A lone phenylalanine stands out in the site on this bacterial ferredoxin: it is the only aromatic residue on a helical face made largely of leucines, isoleucines and charged side chains.

Target sequence: MQEQLVKISEKMFECQRVCNECFDACLKEDNVQMMAECIRLDRECADICAFASTAITRESALSTDLISLCATICQACGKECEKHEHDHCQRCAKVCLECAELCRNYA

Starting nanobody: QLQLVESGGGLVQAGGSLRLSCTASGSTYGMGWFRQGPGKEREFVAYIYVKTGMTYYADSVKGRFTISRDNAKNTLYLQMNSLKSEDTAVYYCAAFVEEGGEYYLVWGKGTRVTVSS

The two are predicted to dock like this:
């Protein structure tokens, strides 16, 4: 597997983890309603990162298409989480934006 | 095997509209549209996450294209408005499938859209 694809897949695994952690942590906050968009994007970002990282790890010919989509979703998630001052949101935002940047630089 | 059948492509004048359809023969986790223009690599256009109905768009089509899905017919749509010559491409429907811990992508045959000036 190409070194750049290894780096991207590892970041996608990290992104999946932090988005699921943020998802769960947001549901435990006193003002869950304020976190609704963050929660939605966390779930979807985690799901696409799992999908894309699996395809890359299996050396799928479709990795470029999935990387492009993942960049868009991770950027949307990262931008939304960045709006919230909670530690879990800021961690998620950092990882998601890093993932989006890696994905954009591949394509 | 999941099957995808696209339709709705054709020749249209710049500024015009077209609606693409894609019918899936089974359940999907997400669906989207990709396109490949003459001499270009395939690129992402739009995606819908089936569980929540949330939609995502490439910057180049945002505000002009709308992706939607009819759950009863298992049909994905792409409404394309304000078409430009750079939208000329073969448009592919894609289904994102998760099955027993397996993730894979299924492609349609594609439908050609030509935008003339």
């Amino acid at each position: 597997m190409q070194e750049q694809l290894v780096k991207i897949s590892e970041k996608m695994f990290e992104c999946q983890r932090v988005c699921n952690e943020c998802f769960d942590a947001c549901l435990k906050e006193d003002n869950v309603q304020m976190m609704a968009e963050c929660i939605r994007l966390d779930r979807e970002c985690a799901d696409i990162c799992a999908f894309a990282s699996t395809a890359i790890t299996r050396e799928s010919a479709l990795s470029t298409d999935l990387i492009s989509l993942c960049a868009t979703i991770c950027q949307a998630c990262g931008k939304e989480c960045e709006k919230h001052e909670h530690d879990h949101c800021q961690r998620c935002a950092k990882v998601c934006l890093e993932c989006a940047e890696l994905c954009r630089n591949y394509a | 095997q999941l099957q995808l059948v696209e339709s709705g492509g054709g020749l249209v004048q710049a500024g015009g509209s077209l609606r693409l359809s894609c019918t899936a023969s089974g359940s999907t986790y997400g669906m989207g549209w990709f396109r490949q223009g003459p001499g270009k690599e395939r690129e992402f256009v739009a995606y819908i996450y089936v569980k929540t109905g949330m939609t995502y768009y490439a910057d180049s089509v945002k505000g002009r294209f709308t992706i939607s899905r009819d759950n009863a017919k298992n049909t994905l749509y792409l409404q394309m408005n304000s078409l430009k010559s750079e939208d000329t491409a073969v448009y592919y429907c894609a289904a994102f499938v998760e099955e027993g811990g397996e993730y894979y992508l299924v492609w349609g045959k594609g439908t050609r859209v030509t935008v003339s000036s």

The structures are computed, and every effect on binding is a model's judgement of the interface, not a measurement. Each variant is built on the best design so far, the baseline, and all substitutions are in the nanobody.

## Variant 1: F96M

The binder's Phe96 nestles among the target's Ile48, Phe51, Leu66 and Leu69. With F96M, the design scores below the baseline. Methionine keeps only Phe51, and new contacts elsewhere apparently fail to make up for the thinner hydrophobic packing.

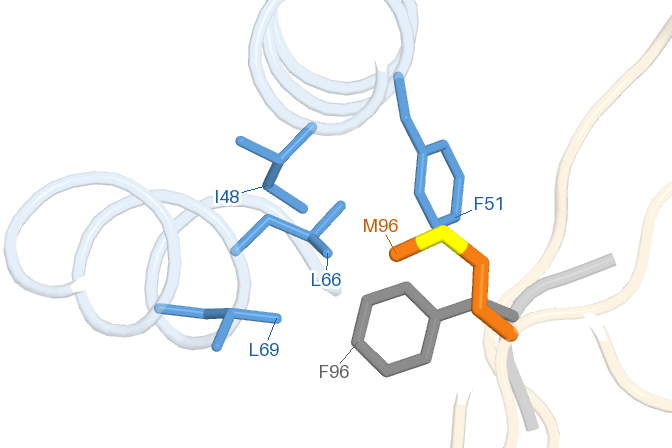
F96M, with the old side chain in gray, the new one in orange, and target residues Ile48, Phe51, Leu66 and Leu69 in blue. Each close-up shows one of several predicted models, with close polar atoms joined by dashes; the text goes by what most predictions agree on, which may be fewer bonds.

## Variant 2: T52K

T52K replaces a threonine that hydrogen-bonds to the target's Glu44. The variant scores far below the baseline, and the nanobody can no longer be placed reliably. Lysine might seem a natural partner for glutamate, but its length, or repulsion from the target's nearby Arg43, may outweigh that attraction.

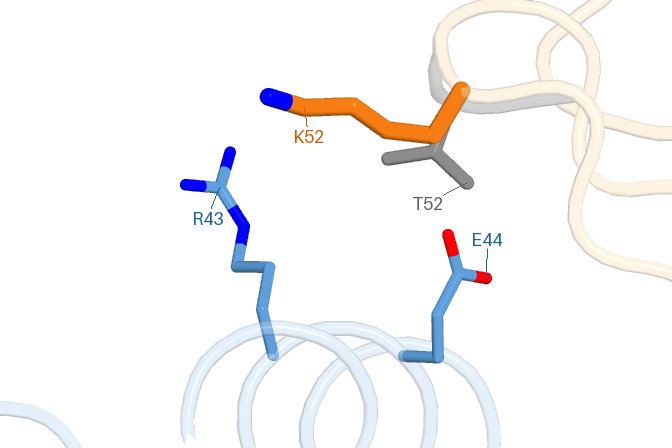
T52K beside the target's Arg43 and Glu44.

## Variant 3: Y49N and Y104D

Y49N changes a tyrosine that lies against the target's Glu44 and Asp47, hydrogen-bonding to the latter, while Y104D changes one that only grazes Phe51. Together they score above the baseline, and both are carried forward.

The binder's Asn49 now hydrogen-bonds to target Glu44, while its Thr52 stops doing so, and its Asp104 stays peripheral. A compact amide may suit this acidic spot, but either substitution could account for the gain.

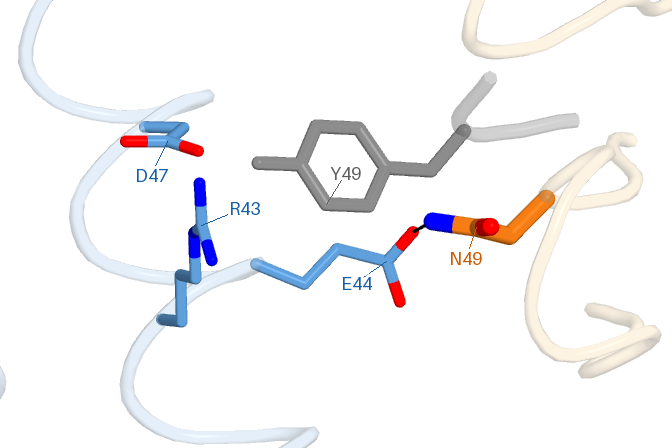
Y49N with the target's Arg43, Glu44 and Asp47.

## Variant 4: Y47A

The binder's Tyr47 rests on the target's Leu69 and Ile73, and Y47A cuts it back to a methyl group. The result scores far below the baseline, with no dependable pose. Removing the ring probably leaves a gap over these hydrophobic residues.

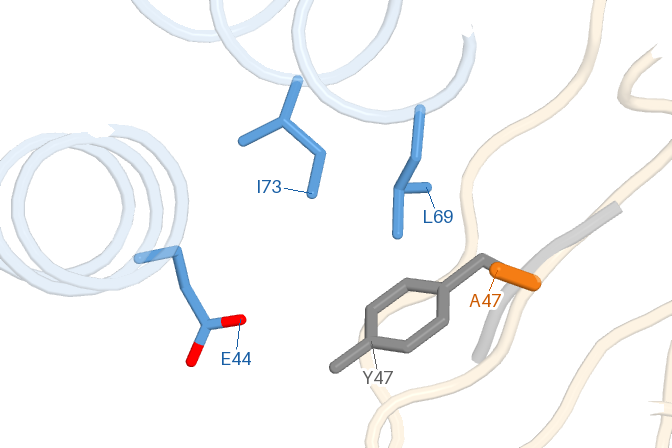
Y47A facing the target's Glu44, Leu69 and Ile73.

## Variant 5: Y29W

Y29W enlarges a side chain that now just brushes the target's Phe51. It scores level with the baseline and is not kept. Tryptophan does settle against Phe51, but the binder's Tyr56 loses its packing against target Glu44, so the changes may cancel.

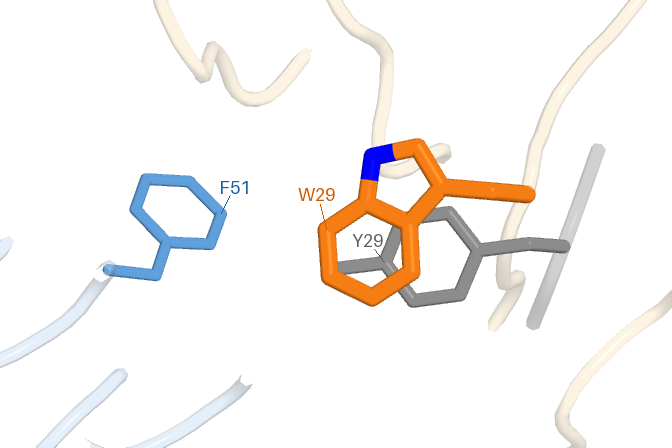
Y29W near the target's Phe51.

## Variant 6: Y56F and F96W

The binder's Tyr56 spans the target's Leu41, Glu44, Ile73 and Ala76 and hydrogen-bonds to Glu44; its Phe96 touches target Phe51 and Leu69. Combining Y56F with F96W scores about the same as the baseline, which stands.

The ring at 56 keeps its packing without the hydroxyl, tryptophan adds target Leu66, and the binder's Thr52 regains its bond to Glu44. Both aromatics seem tolerated, though opposing effects could be hidden.

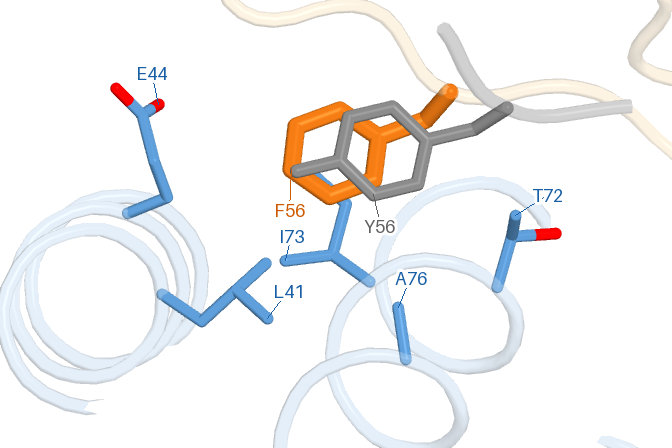
Y56F among the target's Leu41, Glu44, Thr72, Ile73 and Ala76.

## Variant 7: F96M

F96M returns, now in a binder carrying Asn49 and Asp104, where the phenylalanine contacts the target's Phe51 and Leu69. This time it scores above the baseline and is adopted.

Methionine again touches only Phe51, so its contacts do not explain the reversal. The phenylalanine had already lost target Ile48 and Leu66 in this background, perhaps leaving less to sacrifice.

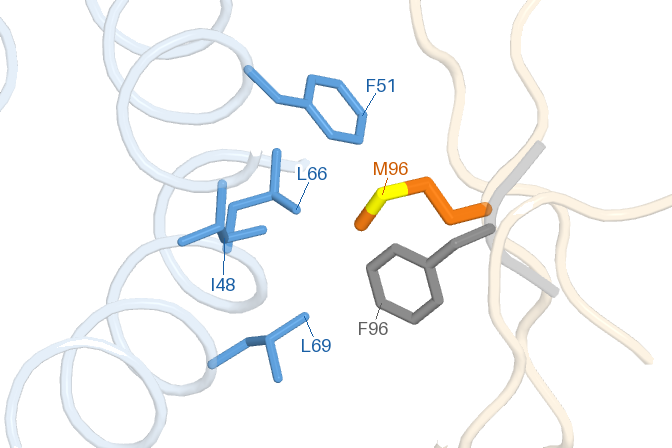
F96M with the target's Ile48, Phe51, Leu66 and Leu69.

## Variant 8: L105F

L105F puts a ring in place of a leucine that leans on the target's Leu62. The variant ties with the baseline, more or less, and leucine stays. Phenylalanine also reaches target Leu66, but the binder's Lys51 comes close to target Arg43, a repulsion that may offset the extra packing.

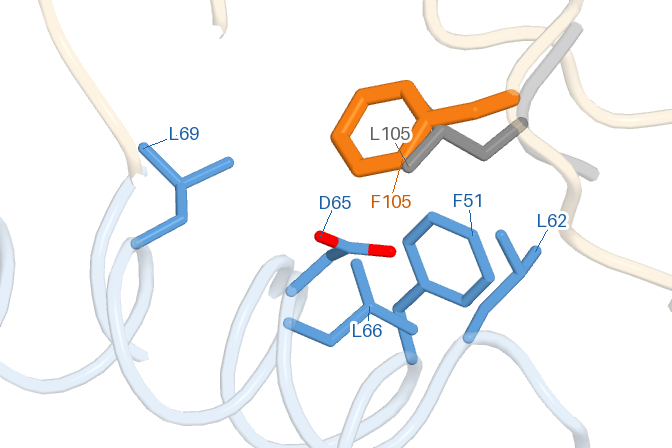
L105F beside the target's Phe51, Leu62, Asp65, Leu66 and Leu69.

## Variant 9: E102R

The binder's Glu102 forms a salt bridge with the target's Arg58. Reversing the charge with E102R scores below the baseline. Arginine now sits near arginine, and trading attraction for repulsion is the likely cost.

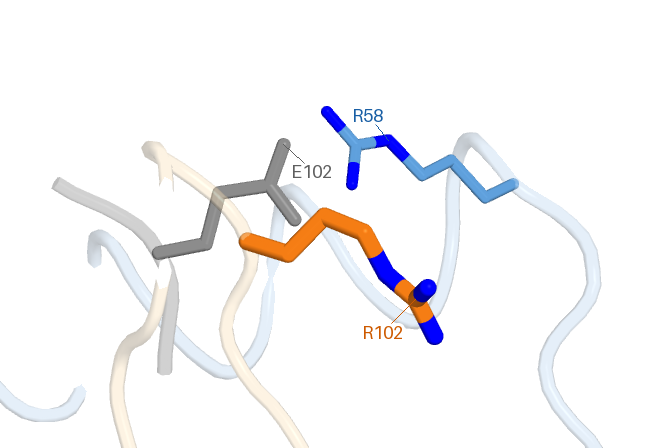
E102R opposite the target's Arg58.

## Variant 10: Y47L

Y47L offers the target's Leu69 and Ile73 an aliphatic partner in place of the tyrosine that covers them. It scores far below the baseline and yields no trustworthy complex. Taken with the alanine result, this suggests that hydrophobicity alone cannot replace tyrosine's reach and shape.

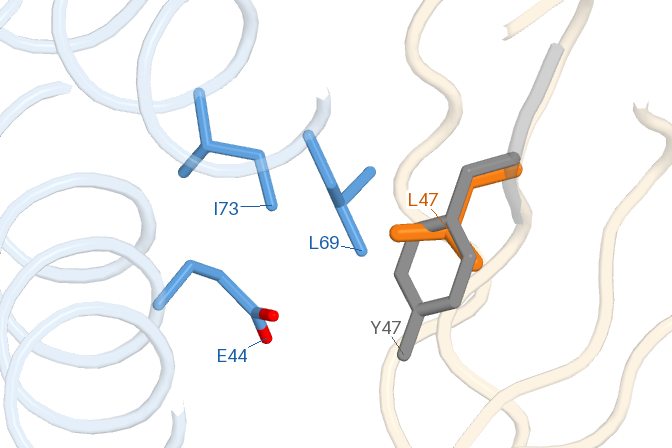
Y47L with the target's Glu44, Leu69 and Ile73.

## Variant 11: M96K

The binder's Met96 lies against the target's Phe51, and M96K substitutes a similarly flexible but charged chain. The design scores far below the baseline, its placement uncertain. Burying a charge in this hydrophobic patch probably costs too much lost hydration.

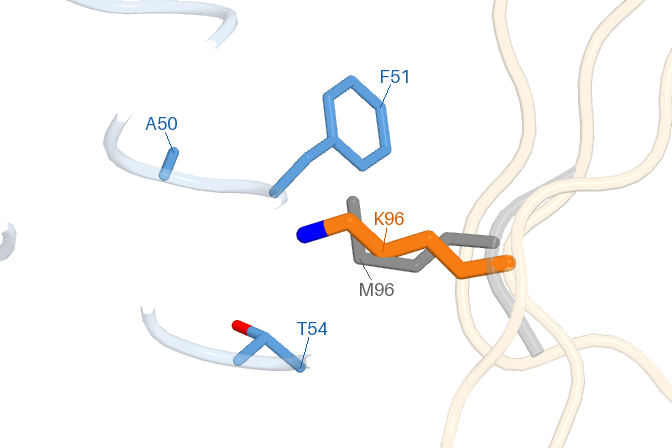
M96K near the target's Ala50, Phe51 and Thr54, with the old binder laid onto the new pose.

## Variant 12: Y56L and M96W

Y56L removes the ring spanning the target's Leu41, Glu44, Ile73 and Ala76, while M96W adds bulk where methionine meets Phe51. The pair scores far below the baseline, without a reliable pose. Tryptophan was tolerated alongside Y56F, so suspicion falls on the leucine, although neither substitution is tested alone.

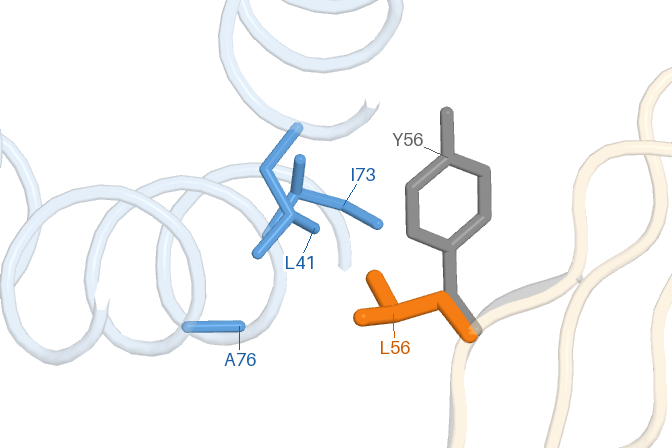
Y56L near the target's Leu41, Ile73 and Ala76, with the old binder superimposed on the new pose.

## Variant 13: Y56R and E102Y

Y56R puts a charge where tyrosine covers that same largely hydrophobic stretch, and E102Y replaces the salt-bridge partner of the target's Arg58. This variant scores far below the baseline, and no convincing arrangement emerges. Losing the ring and losing the ion pair could both contribute.

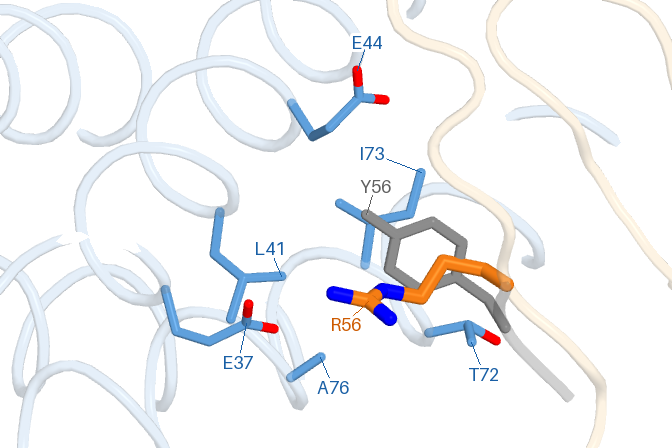
Y56R among the target's Glu37, Leu41, Glu44, Thr72, Ile73 and Ala76.

## Variant 14: D104F

The binder's Asp104 only skims the target's Phe51 and Leu62. D104F scores below the baseline, with the new ring making only glancing contact with Phe51. The contacts explain little, though a hydrophobic group may be poorly suited to a spot where it finds so little to cover.

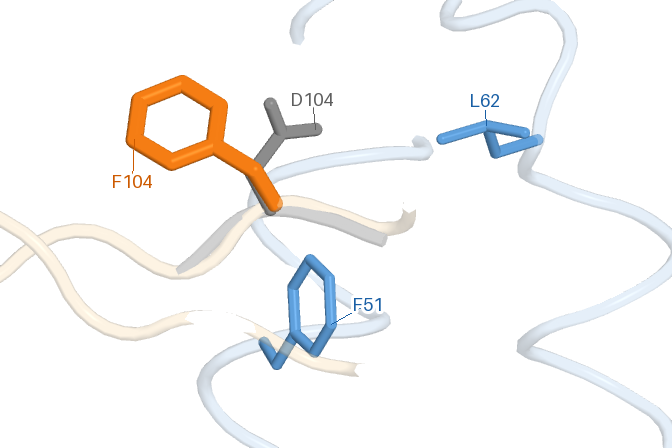
D104F near the target's Phe51 and Leu62.

## Variant 15: D104H

D104H exchanges the same aspartate, at the fringe of the target's Phe51 and Leu62, for a polar ring. It scores on a par with the baseline, so aspartate remains. Histidine makes no lasting target contact, while packing elsewhere is both gained and lost. A negative charge appears unnecessary here.

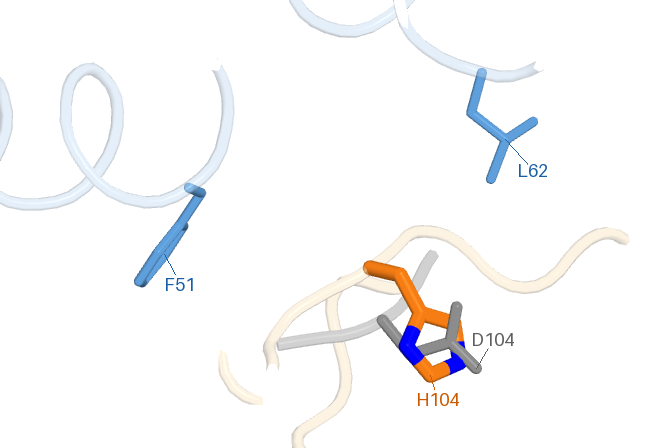
D104H near the target's Phe51 and Leu62.

## Variant 16: M96R and D104E

M96R replaces the methionine on the target's Phe51, and D104E lengthens the aspartate that grazes Phe51 and Leu62. Together they score far below the baseline, leaving the docking unresolved. Arginine is the likelier cause, given the result with lysine, but the pairing prevents a firm assignment.

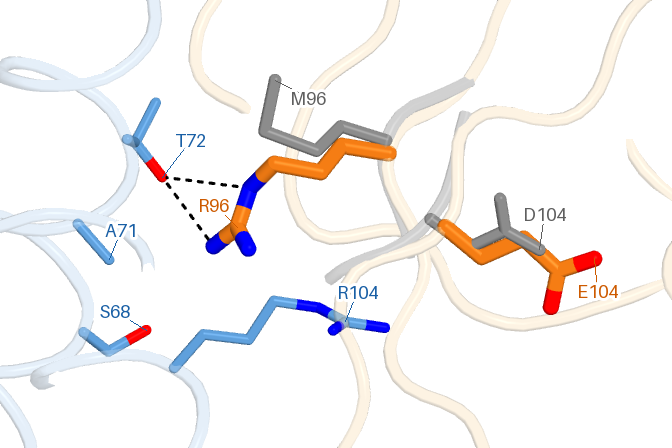
M96R and D104E with the target's Ser68, Ala71, Thr72 and Arg104, the old binder laid onto the new pose.

## Variant 17: Y103T and D104Y

Y103T shortens a tyrosine packed against the target's Phe51, while D104Y replaces the loosely engaged aspartate next door. The combination scores below the baseline. Threonine still touches Phe51, and the new tyrosine hardly does. A smaller packing surface at 103 could be responsible, as could a ring at 104 behaving as phenylalanine did.

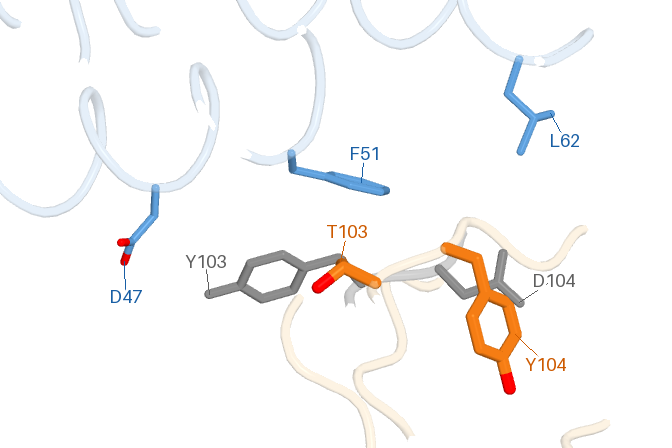
Y103T and D104Y beside the target's Asp47, Phe51 and Leu62.

## Variant 18: M54V

The binder's Met54 lies along the target's Arg40 and Leu41. With M54V the design scores much like the baseline, and methionine is retained. Valine keeps Arg40 but gives up Leu41, suggesting that this particular contact matters little.

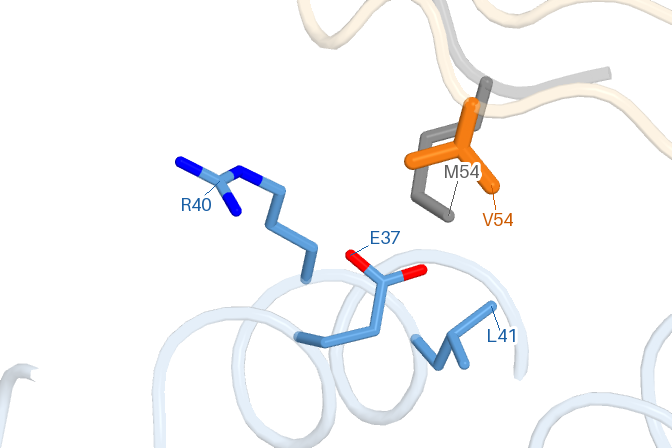
M54V with the target's Glu37, Arg40 and Leu41.

## Variant 19: Y29I

In the current baseline, the binder's Tyr29 touches and hydrogen-bonds to the target's Asp47. Y29I scores above the baseline and is kept.

Isoleucine itself has no persistent target contact. Instead, the binder's Tyr103 takes over the packing and hydrogen bond at Asp47, and its Tyr56 reaches target Thr72. The benefit is probably indirect, with other side chains settling better once the ring is gone.

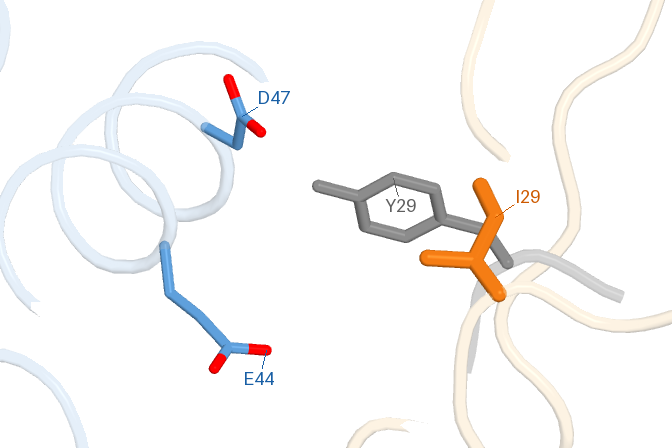
Y29I near the target's Glu44 and Asp47.

## What the target asks of a binder

The best design carries Y29I, Y49N, F96M and Y104D. It scores far above the starting nanobody, and its interface is predicted with confidence.

Final sequence: QLQLVESGGGLVQAGGSLRLSCTASGSTIGMGWFRQGPGKEREFVAYINVKTGMTYYADSVKGRFTISRDNAKNTLYLQMNSLKSEDTAVYYCAAMVEEGGEYDLVWGKGTRVTVSS

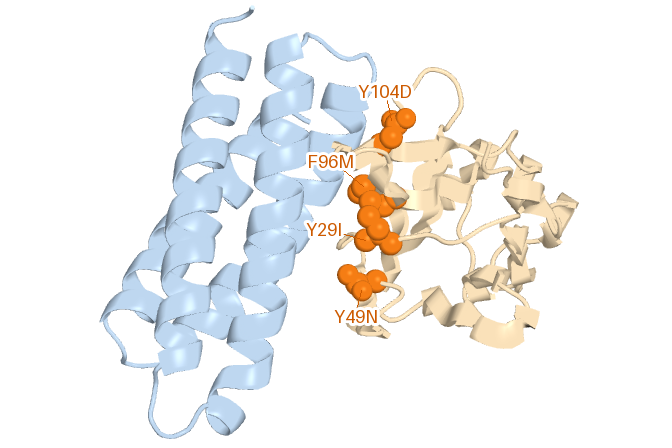
The final complex, with the target in pale blue, the binder in pale orange, and side chains that differ from the start as orange spheres.

The predictions favor a hydrophobic centre: the binder's Tyr47 on target Leu69, an aromatic ring at binder position 56 across target Leu41, Ile73 and Ala76, and an uncharged, hydrophobic residue at 96 against target Phe51. Methionine is preferred there only once Y49N and Y104D are present. The binder's Phe34, Phe44 and Trp107, all untested, and its Leu105 extend the packing along the target from Leu62 to Thr72.

Around this centre, the favored design matches the target's charged residues. The binder's Glu102 pairs with target Arg58 and its untested Arg42 with Asp65, while its Asn49 and Tyr103 hydrogen-bond to target Glu44 and Asp47, respectively. Binder position 104 does best with aspartate or histidine, 54 accepts valine, and 29 need not touch the target at all.

The predictions argue against small or aliphatic replacements for the binder's Tyr47, against positive charge at 52, 96 or 102, and, less directly, against losing the ring at 56. Added contacts alone do not ensure better predicted binding, and a substitution rejected in one background can be worth revisiting in another.